Designing a minibinder for pyroglutamyl-peptidase I

A histidine on a surface loop, with a proline beside it, marks this site on pyroglutamyl-peptidase I from Bacillales. The surrounding surface is mostly loops, mixing greasy and charged side chains. Every structure and outcome here comes from a computational prediction, not a measurement, and real binding may differ.

The target sequence is: MKILISGFEPFGKLESNPTEALVKEAADWKIEGIDIRTVVLPVVYRECAARLQEEIEAVKPDVVLSLGVAVGRSAVTPERIGINVQHTEGEGKFGDNSGRKPDNEPLIEGGPDGLFATLPNREITRALTDSGIPAQISNSAGTYICNNTLYETLCYVRERGSQIKAGFIHVPATPEMASHTPHVPTMSLDVQAKALKTILTVIREN

The starting binder, 72 residues long, is: NKARKRLEQMVFILFLRAREQGLTRSQIRRNAEYIAAGLDDPDERAEYRAIEKEELADYVADGYGEGDDDDN

Predicted structure:
């Protein structure tokens, strides 16, 4: 089974992104029955998805797993749905890394309002919690680059009639990111790596 | 320069969490005061408060922080 895993470069005022480190580490993992391929995506509207689609065409994966950081969450959160909107607020307050600040614009003109992820999110969540890792399905990936990546990837797969399974999972900030902000919930990169290995195993079995 | 970048990152992370969790203005101000009390350099404290005040204004302008009583 070939799994393409994406992470992101840093954005806003952040100096790092745990998902960049995760996918770079995962590229060297040896997991029976899994061929791991990885890519780090730009934090740029539309280009995040275009870059991922280029990698999908080159790699021809069975599964696309996109990872992003959600500062403020304390659990690993598989996303149920991507929505047809790009909108600047919150984490995108300073725009994307090219300075773009869309205002309630559709991602795909005339496209569906929402598309469900096709990863085994319930099984993933259960396996994580059984392993002692907090996890919960999220019903909103936001309106910034993470949602853009999820929605356009699901559109891409749907338009081609592909059997590719695709989804997005958010991870918490790391302690290093929040060392001066102790009220911010965190999960160590080692625990996030354990979570990712568990996620890949569940994907293989489903 | 390095100190200012650190203070800017701190405030950015605090407000990412605030938006994610729907914090009120009162909760944000209390958290900000605890953080400020831990900064030994008075110039850093003043700079932190200025950055935080600007970010809080943006947070409120974006429609967050409602349901608050303004007791300090």
């Amino acid at each position: 089974m070939k799994i393409l895993i994406s992470g992101f470069e840093p954005f806003g005022k952040l100096e790092s992104n745990p998902t960049e480190a995760l996918v770079k580490e995962a590229a060297d993992w040896k997991i029976e029955g899994i061929d791991i391929r990885t890519v780090v995506l730009p934090v740029v509207y539309r280009e995040c998805a275009a870059r991922l689609q280029e990698e999908i065409e080159a790699v021809k994966p069975d599964v696309v797993l996109s990872l992003g950081v959600a500062v403020g969450r304390s659990a690993v959160t598989p996303e149920r749905i991507g929505i047809n909107v790009q909108h600047t607020e919150g984490e995108g307050k300073f725009g994307d890394n090219s300075g773009r600040k869309p205002d309630n614009e559709p991602l795909i003109e005339g496209g569906p309002d929402g598309l469900f992820a096709t990863l085994p999110n319930r099984e993933i969540t259960r396996a994580l919690t059984d392993s002692g890792i907090p996890a919960q399905i999220s019903n909103s990936a936001g309106t910034y680059i993470c949602n853009n990546t999820l929605y356009e990837t699901l559109c891409y797969v749907r338009e081609r009639g592909s059997q590719i399974k695709a989804g997005f999972i958010h991870v918490p900030a790391t302690p290093e990111m929040a060392s001066h902000t102790p009220h911010v919930p965190t999960m160590s990169l080692d625990v996030q790596a354990k979570a990712l290995k568990t996620i890949l195993t569940v994907i293989r079995e489903n | 320069n390095k100190a200012r970048k650190r203070l800017e990152q701190m405030v950015f992370i605090l407000f990412l969490r605030a938006r994610e969790q729907g914090l009120t203005r009162s909760q944000i101000r209390r958290n900000a005061e605890y953080i400020a009390a831990g900064l030994d350099d008075p110039d850093e404290r003043a700079e932190y408060r200025a950055i935080e005040k600007e970010e809080l204004a943006d947070y409120v302008a974006d429609g967050y922080g409602e349901g608050d009583d303004d007791d300090n």

Each variant is made from the best design so far, called the template, and compared with it.

Binder R17, in helix 1, rests against target G72, H183 and V184. What would you predict for complex formation with R17Y? It is predicted to be strongly disfavoured. No reliable bound arrangement emerges, perhaps because a rigid ring cannot follow these loops as flexible arginine does.

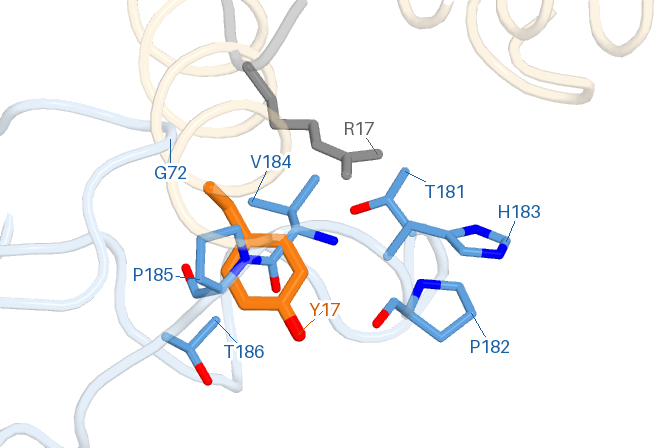
R17Y is overlaid on the earlier pose near target G72, H183 and V184, with the old side chain gray, the new one orange and target residues blue. Here and below, any dashes link polar atoms that lie close in one sampled model; the discussion ignores those that don't recur across predictions.

Also in helix 1, binder E8 grazes target K13, and R19 lies against target G90. Would you regret ordering E8D with R19Y? No, predicted binding improves, and this becomes the template. Both new residues keep the old contacts, while binder R17 gains target P185 and a hydrogen bond to the H183 backbone. The helix may sit better, though this pair alone cannot show which mutation matters.

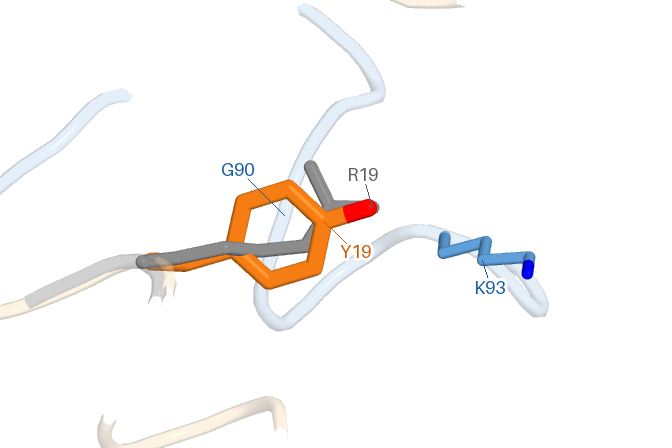
R19Y is shown beside target G90 and K93.

Binder N31, in helix 2, touches target H183, while D62, in helix 3, has no lasting target contact. Does N31D with D62N represent an improvement? No, it is a large predicted regression. The binder cannot be placed with confidence, so no contacts are available to explain the loss or assign it to either mutation.

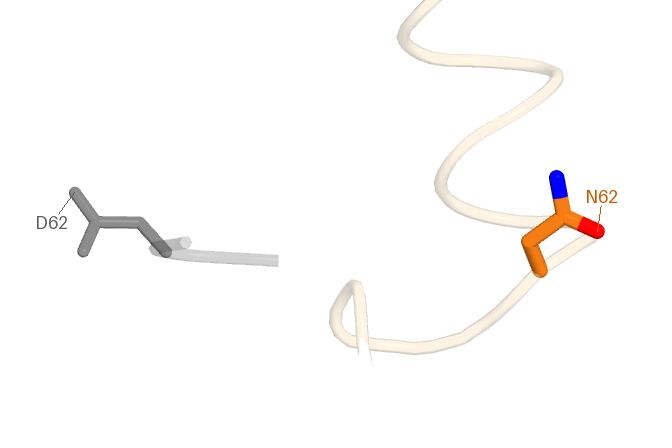
D62N is overlaid on the earlier pose, with no target residue near enough to draw.

Binder I35, in helix 2, meets target T181 and P182, while E52, in helix 3, has no regular partner on the target. Does I35V with E52Y raise, lower or preserve binding? It raises predicted binding, and both mutations enter the template. V35 touches only T181, and Y52 stays off the interface. Binder Q9 and L16 gain target L14, as binder M10 and L14 leave T181. The smaller valine may let the helices settle differently, but E52Y could also contribute.

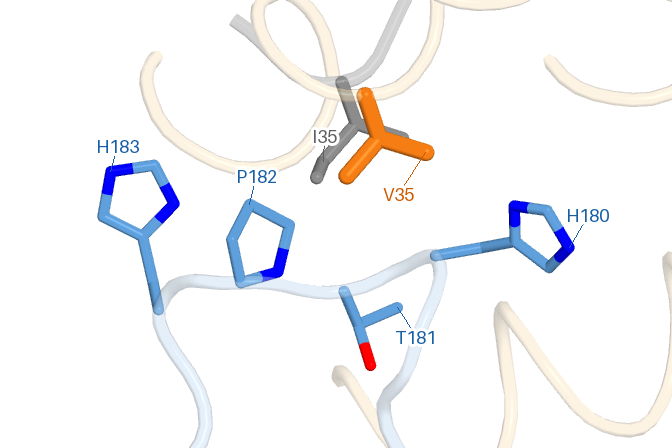
I35V is shown with target H180, T181, P182 and H183.

Binder D8 skims target K13, and E20, in helix 1, lies against target G72 and R73, forming a salt bridge with the arginine. If your budget covers only improvements, does D8S with E20D qualify? It doesn't; predicted binding drops sharply. S8 still skims K13. D20 keeps the salt bridge but no longer nestles against R73, and binder Q9 loses target L14 and its hydrogen bond to the E15 backbone. Aspartate may be too short, although D8S clouds that reading.

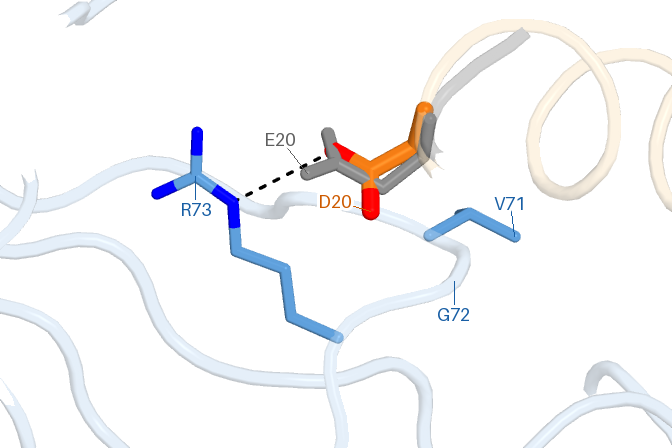
E20D is shown with target V71, G72 and R73.

Binder I13, in helix 1, sits among target L14, M177 and V184, while E20 pairs with target R73. How should I13F with E20K affect complex formation? It is predicted to be heavily disfavoured. F13 reaches further, adding target V71, A173, A178 and T181. K20 bridges to target E91 but brings a positive charge close to R73, and binder Q9 again loses its backbone hydrogen bond. Repulsion, crowding or both may outweigh the added contacts.

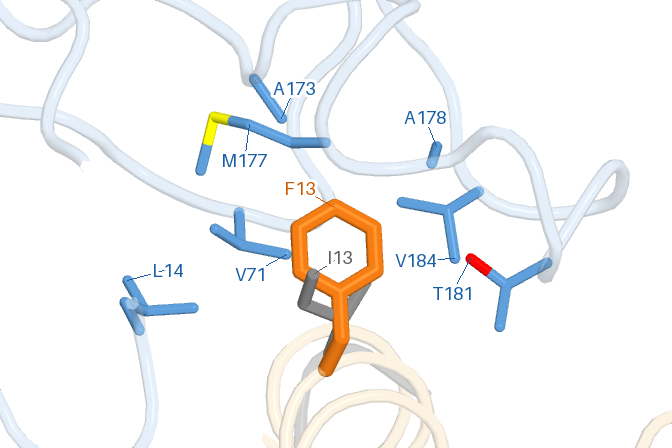
I13F is shown among target L14, V71, M177 and V184.

Binder L16, in helix 1, fits against target F11, L14, V71 and E91, and binder N31 touches target H183. Is L16A with N31L an order you would regret? Probably; modelled binding gets much worse. A16 reaches only V71. L31 still meets H183, but binder R17 and Y34 stop resting on that histidine, though R17 gains a hydrogen bond to it. Alanine plausibly leaves a hydrophobic gap, and the changes around H183 may add to the cost.

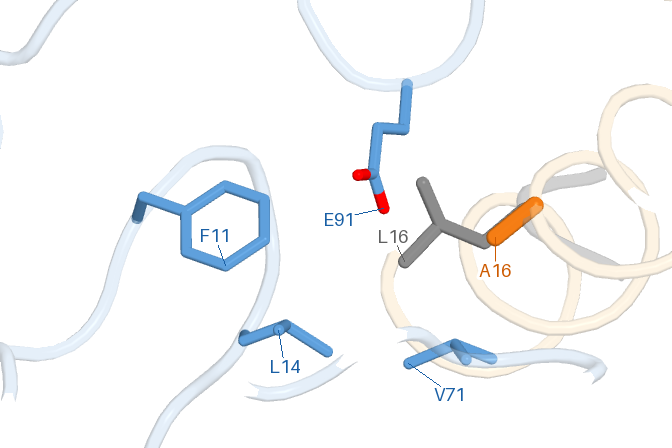
L16A is shown with target F11, L14, V71 and E91.

With L16 on that same patch, binder D58, in helix 3, forms a salt bridge to target K93. Is L16P with D58E an improvement? No, the prediction is a steep regression. E58 keeps the bridge, but P16 loses target F11 and L14, and contacts shift along helix 1. Proline lacks the backbone hydrogen that a helix uses for bonding, making it the likelier cause.

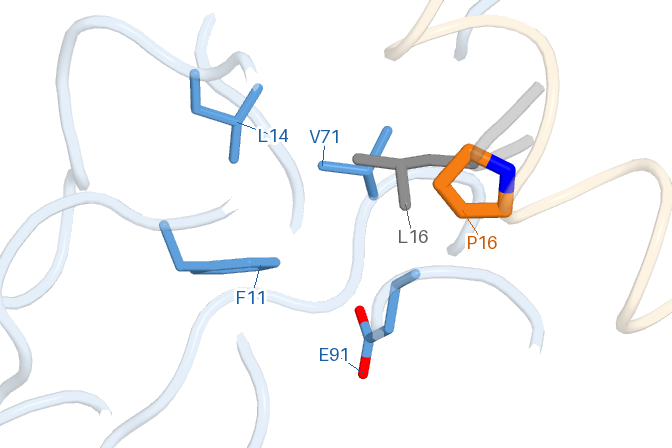
L16P is shown with target F11, L14, V71 and E91.

Binder R17 lies along target G72, H183, V184 and P185 and bonds to the H183 backbone, while E55, in helix 3, bridges to target K93. Does R17K with E55K raise, lower or preserve binding? It greatly lowers expected binding. K17 retains arginine's contacts. K55 touches target F94 instead of K93, and binder D58 also loses its bridge to K93, which pairs with binder D62 instead. Reversing a charge beside this lysine seems the more probable problem.

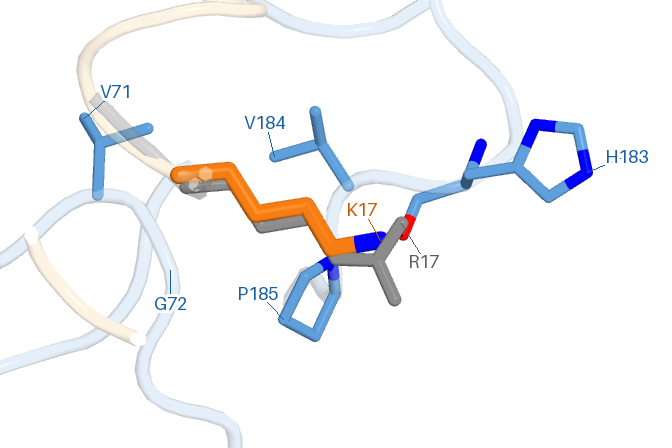
R17K is shown with target G72, H183, V184 and P185.

Binder L16 covers the patch around target F11 and L14, and binder E20 offsets the charge of target R73. Does L16R with E20Q earn a place in a budget reserved for gains? It doesn't; computed binding falls a long way. R16 loses L14, and Q20 stays against G72 and R73 without a salt bridge. Putting charge on a greasy patch and removing an ion pair could each be costly.

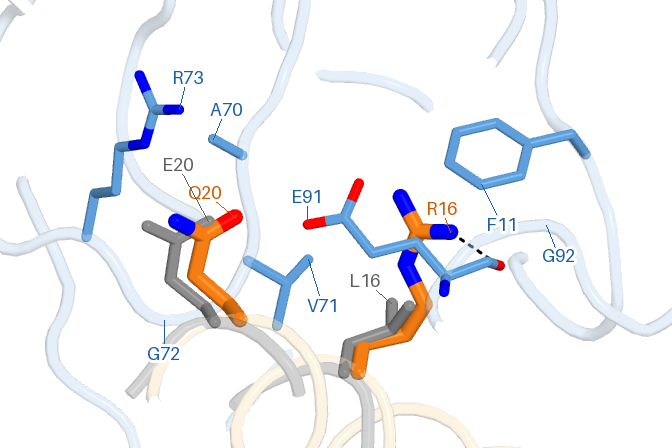
L16R and E20Q are shown with target F11, V71, G72, R73 and E91.

Binder D8 only brushes target K13, whereas L16 is well engaged with target F11, L14, V71 and E91. What do you expect of D8T with L16F? Complex formation is predicted to be strongly disfavoured. T8 makes fuller contact with K13, and F16 trades target L14 for A70. The patch may need leucine's shape as well as its greasiness, though the lost charge at position 8 could matter too.

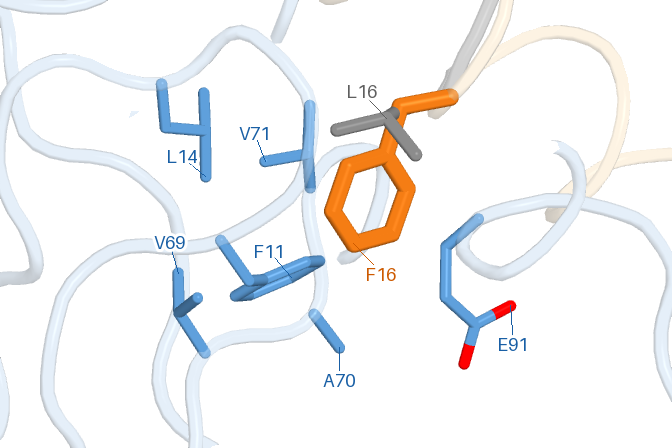
L16F is shown with target F11, L14, A70, V71 and E91.

Binder G22 sits in the loop after helix 1, with no persistent target contact. Would you regret ordering G22N? Not really; predicted binding is about unchanged, and the template keeps glycine. N22 finds no steady partner either, suggesting that the loop accepts this side chain without profiting from it.

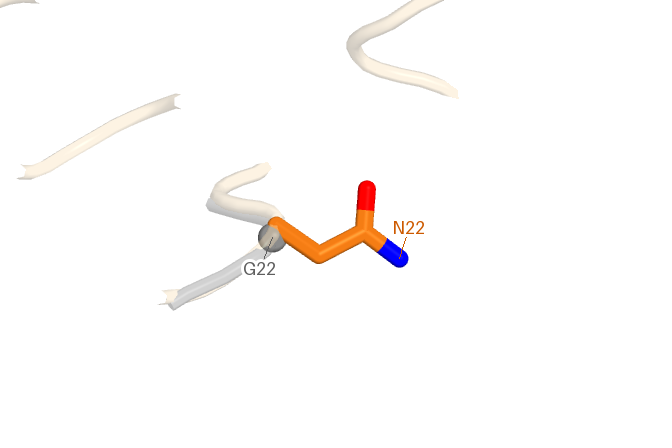
G22N is shown with no target residue near enough to draw.

Binder D8 sits at the fringe of the interface, by target K13. Is the reversal D8E an improvement? No, modelled binding is neither better nor worse, and D8 stays. E8 makes the same glancing contact. This points to R19Y as the source of the earlier gain from E8D with R19Y, although the template has changed since.

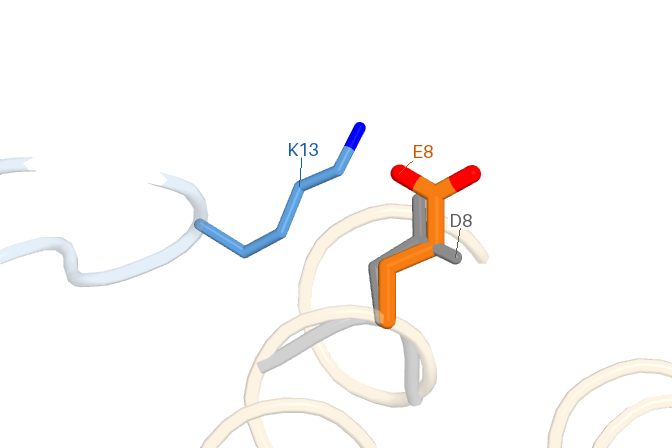
D8E is shown beside target K13.

Binder N31 lies against target H183. Does N31D on its own raise, lower or preserve binding? It raises predicted binding and joins the template. D31 keeps the H183 contact, while binder L16 loses target L14 and binder R17 loses target P185, so the contacts do not explain the gain. An acid may suit the neighbouring histidine. If so, the earlier loss with D62N came from that mutation, the combination or the different template.

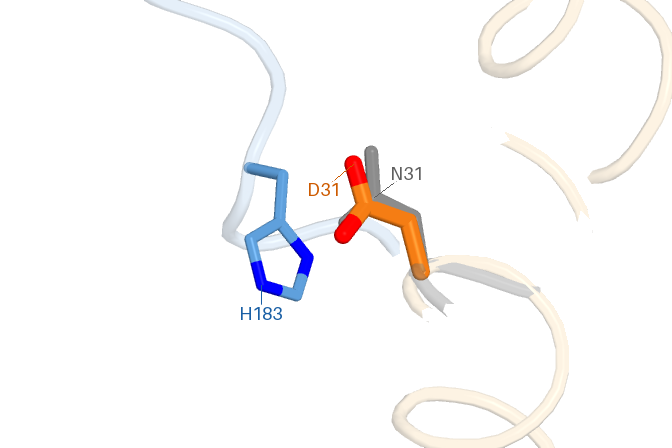
N31D is shown beside target H183.

Binder V35 touches target T181. With money only for better binders, does V35L qualify? It doesn't; expected binding goes down, and valine stays. L35 adds target P182, but binder Y34 loses that proline, I13 loses target M177 and Q9 loses target L14. The original isoleucine also reached P182, so extra bulk here may disturb the fit elsewhere.

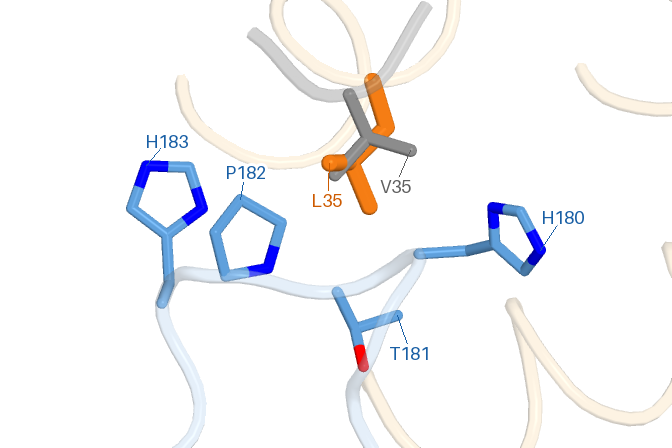
V35L is shown with target H180, T181, P182 and H183.

The best design carries E8D, R19Y, N31D, I35V and E52Y, and is predicted to bind far better than the start.

Its sequence is: NKARKRLDQMVFILFLRAYEQGLTRSQIRRDAEYVAAGLDDPDERAEYRAIYKEELADYVADGYGEGDDDDN

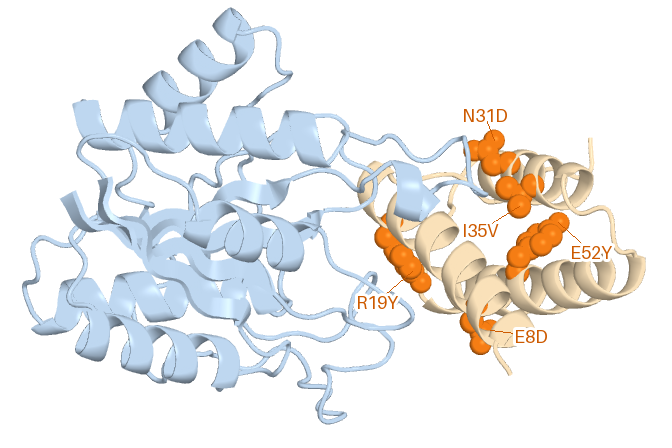
The final complex has the target in pale blue and the binder in pale orange, with side chains that differ from the start as orange spheres.

The predictions favour an interface carried by helix 1. Binder F12 spreads over target F11 through L14 and F94, while Q9 and Q21 bond to the backbones of target E15 and G72, though none of these binder positions is varied. Beside them, the favoured design has medium aliphatic side chains at 13 and 16, a long, flexible, positive residue at 17 along the target's H183 loop, tyrosine at 19 against target G90, and glutamate at 20 paired with target R73. Helix 2 does best with aspartate at 31 by H183 and a small valine at 35 by T181, and helix 3 offers the acids E55 and D58 to target K93.

The predictions argue against tyrosine at 17 and leucine at 35. Less certainly, since these mutations come in pairs, they also discourage shrinking, kinking, charging or enlarging L16, enlarging I13, shortening E20, and giving up the negative charge at 8, 20, 55 or 62.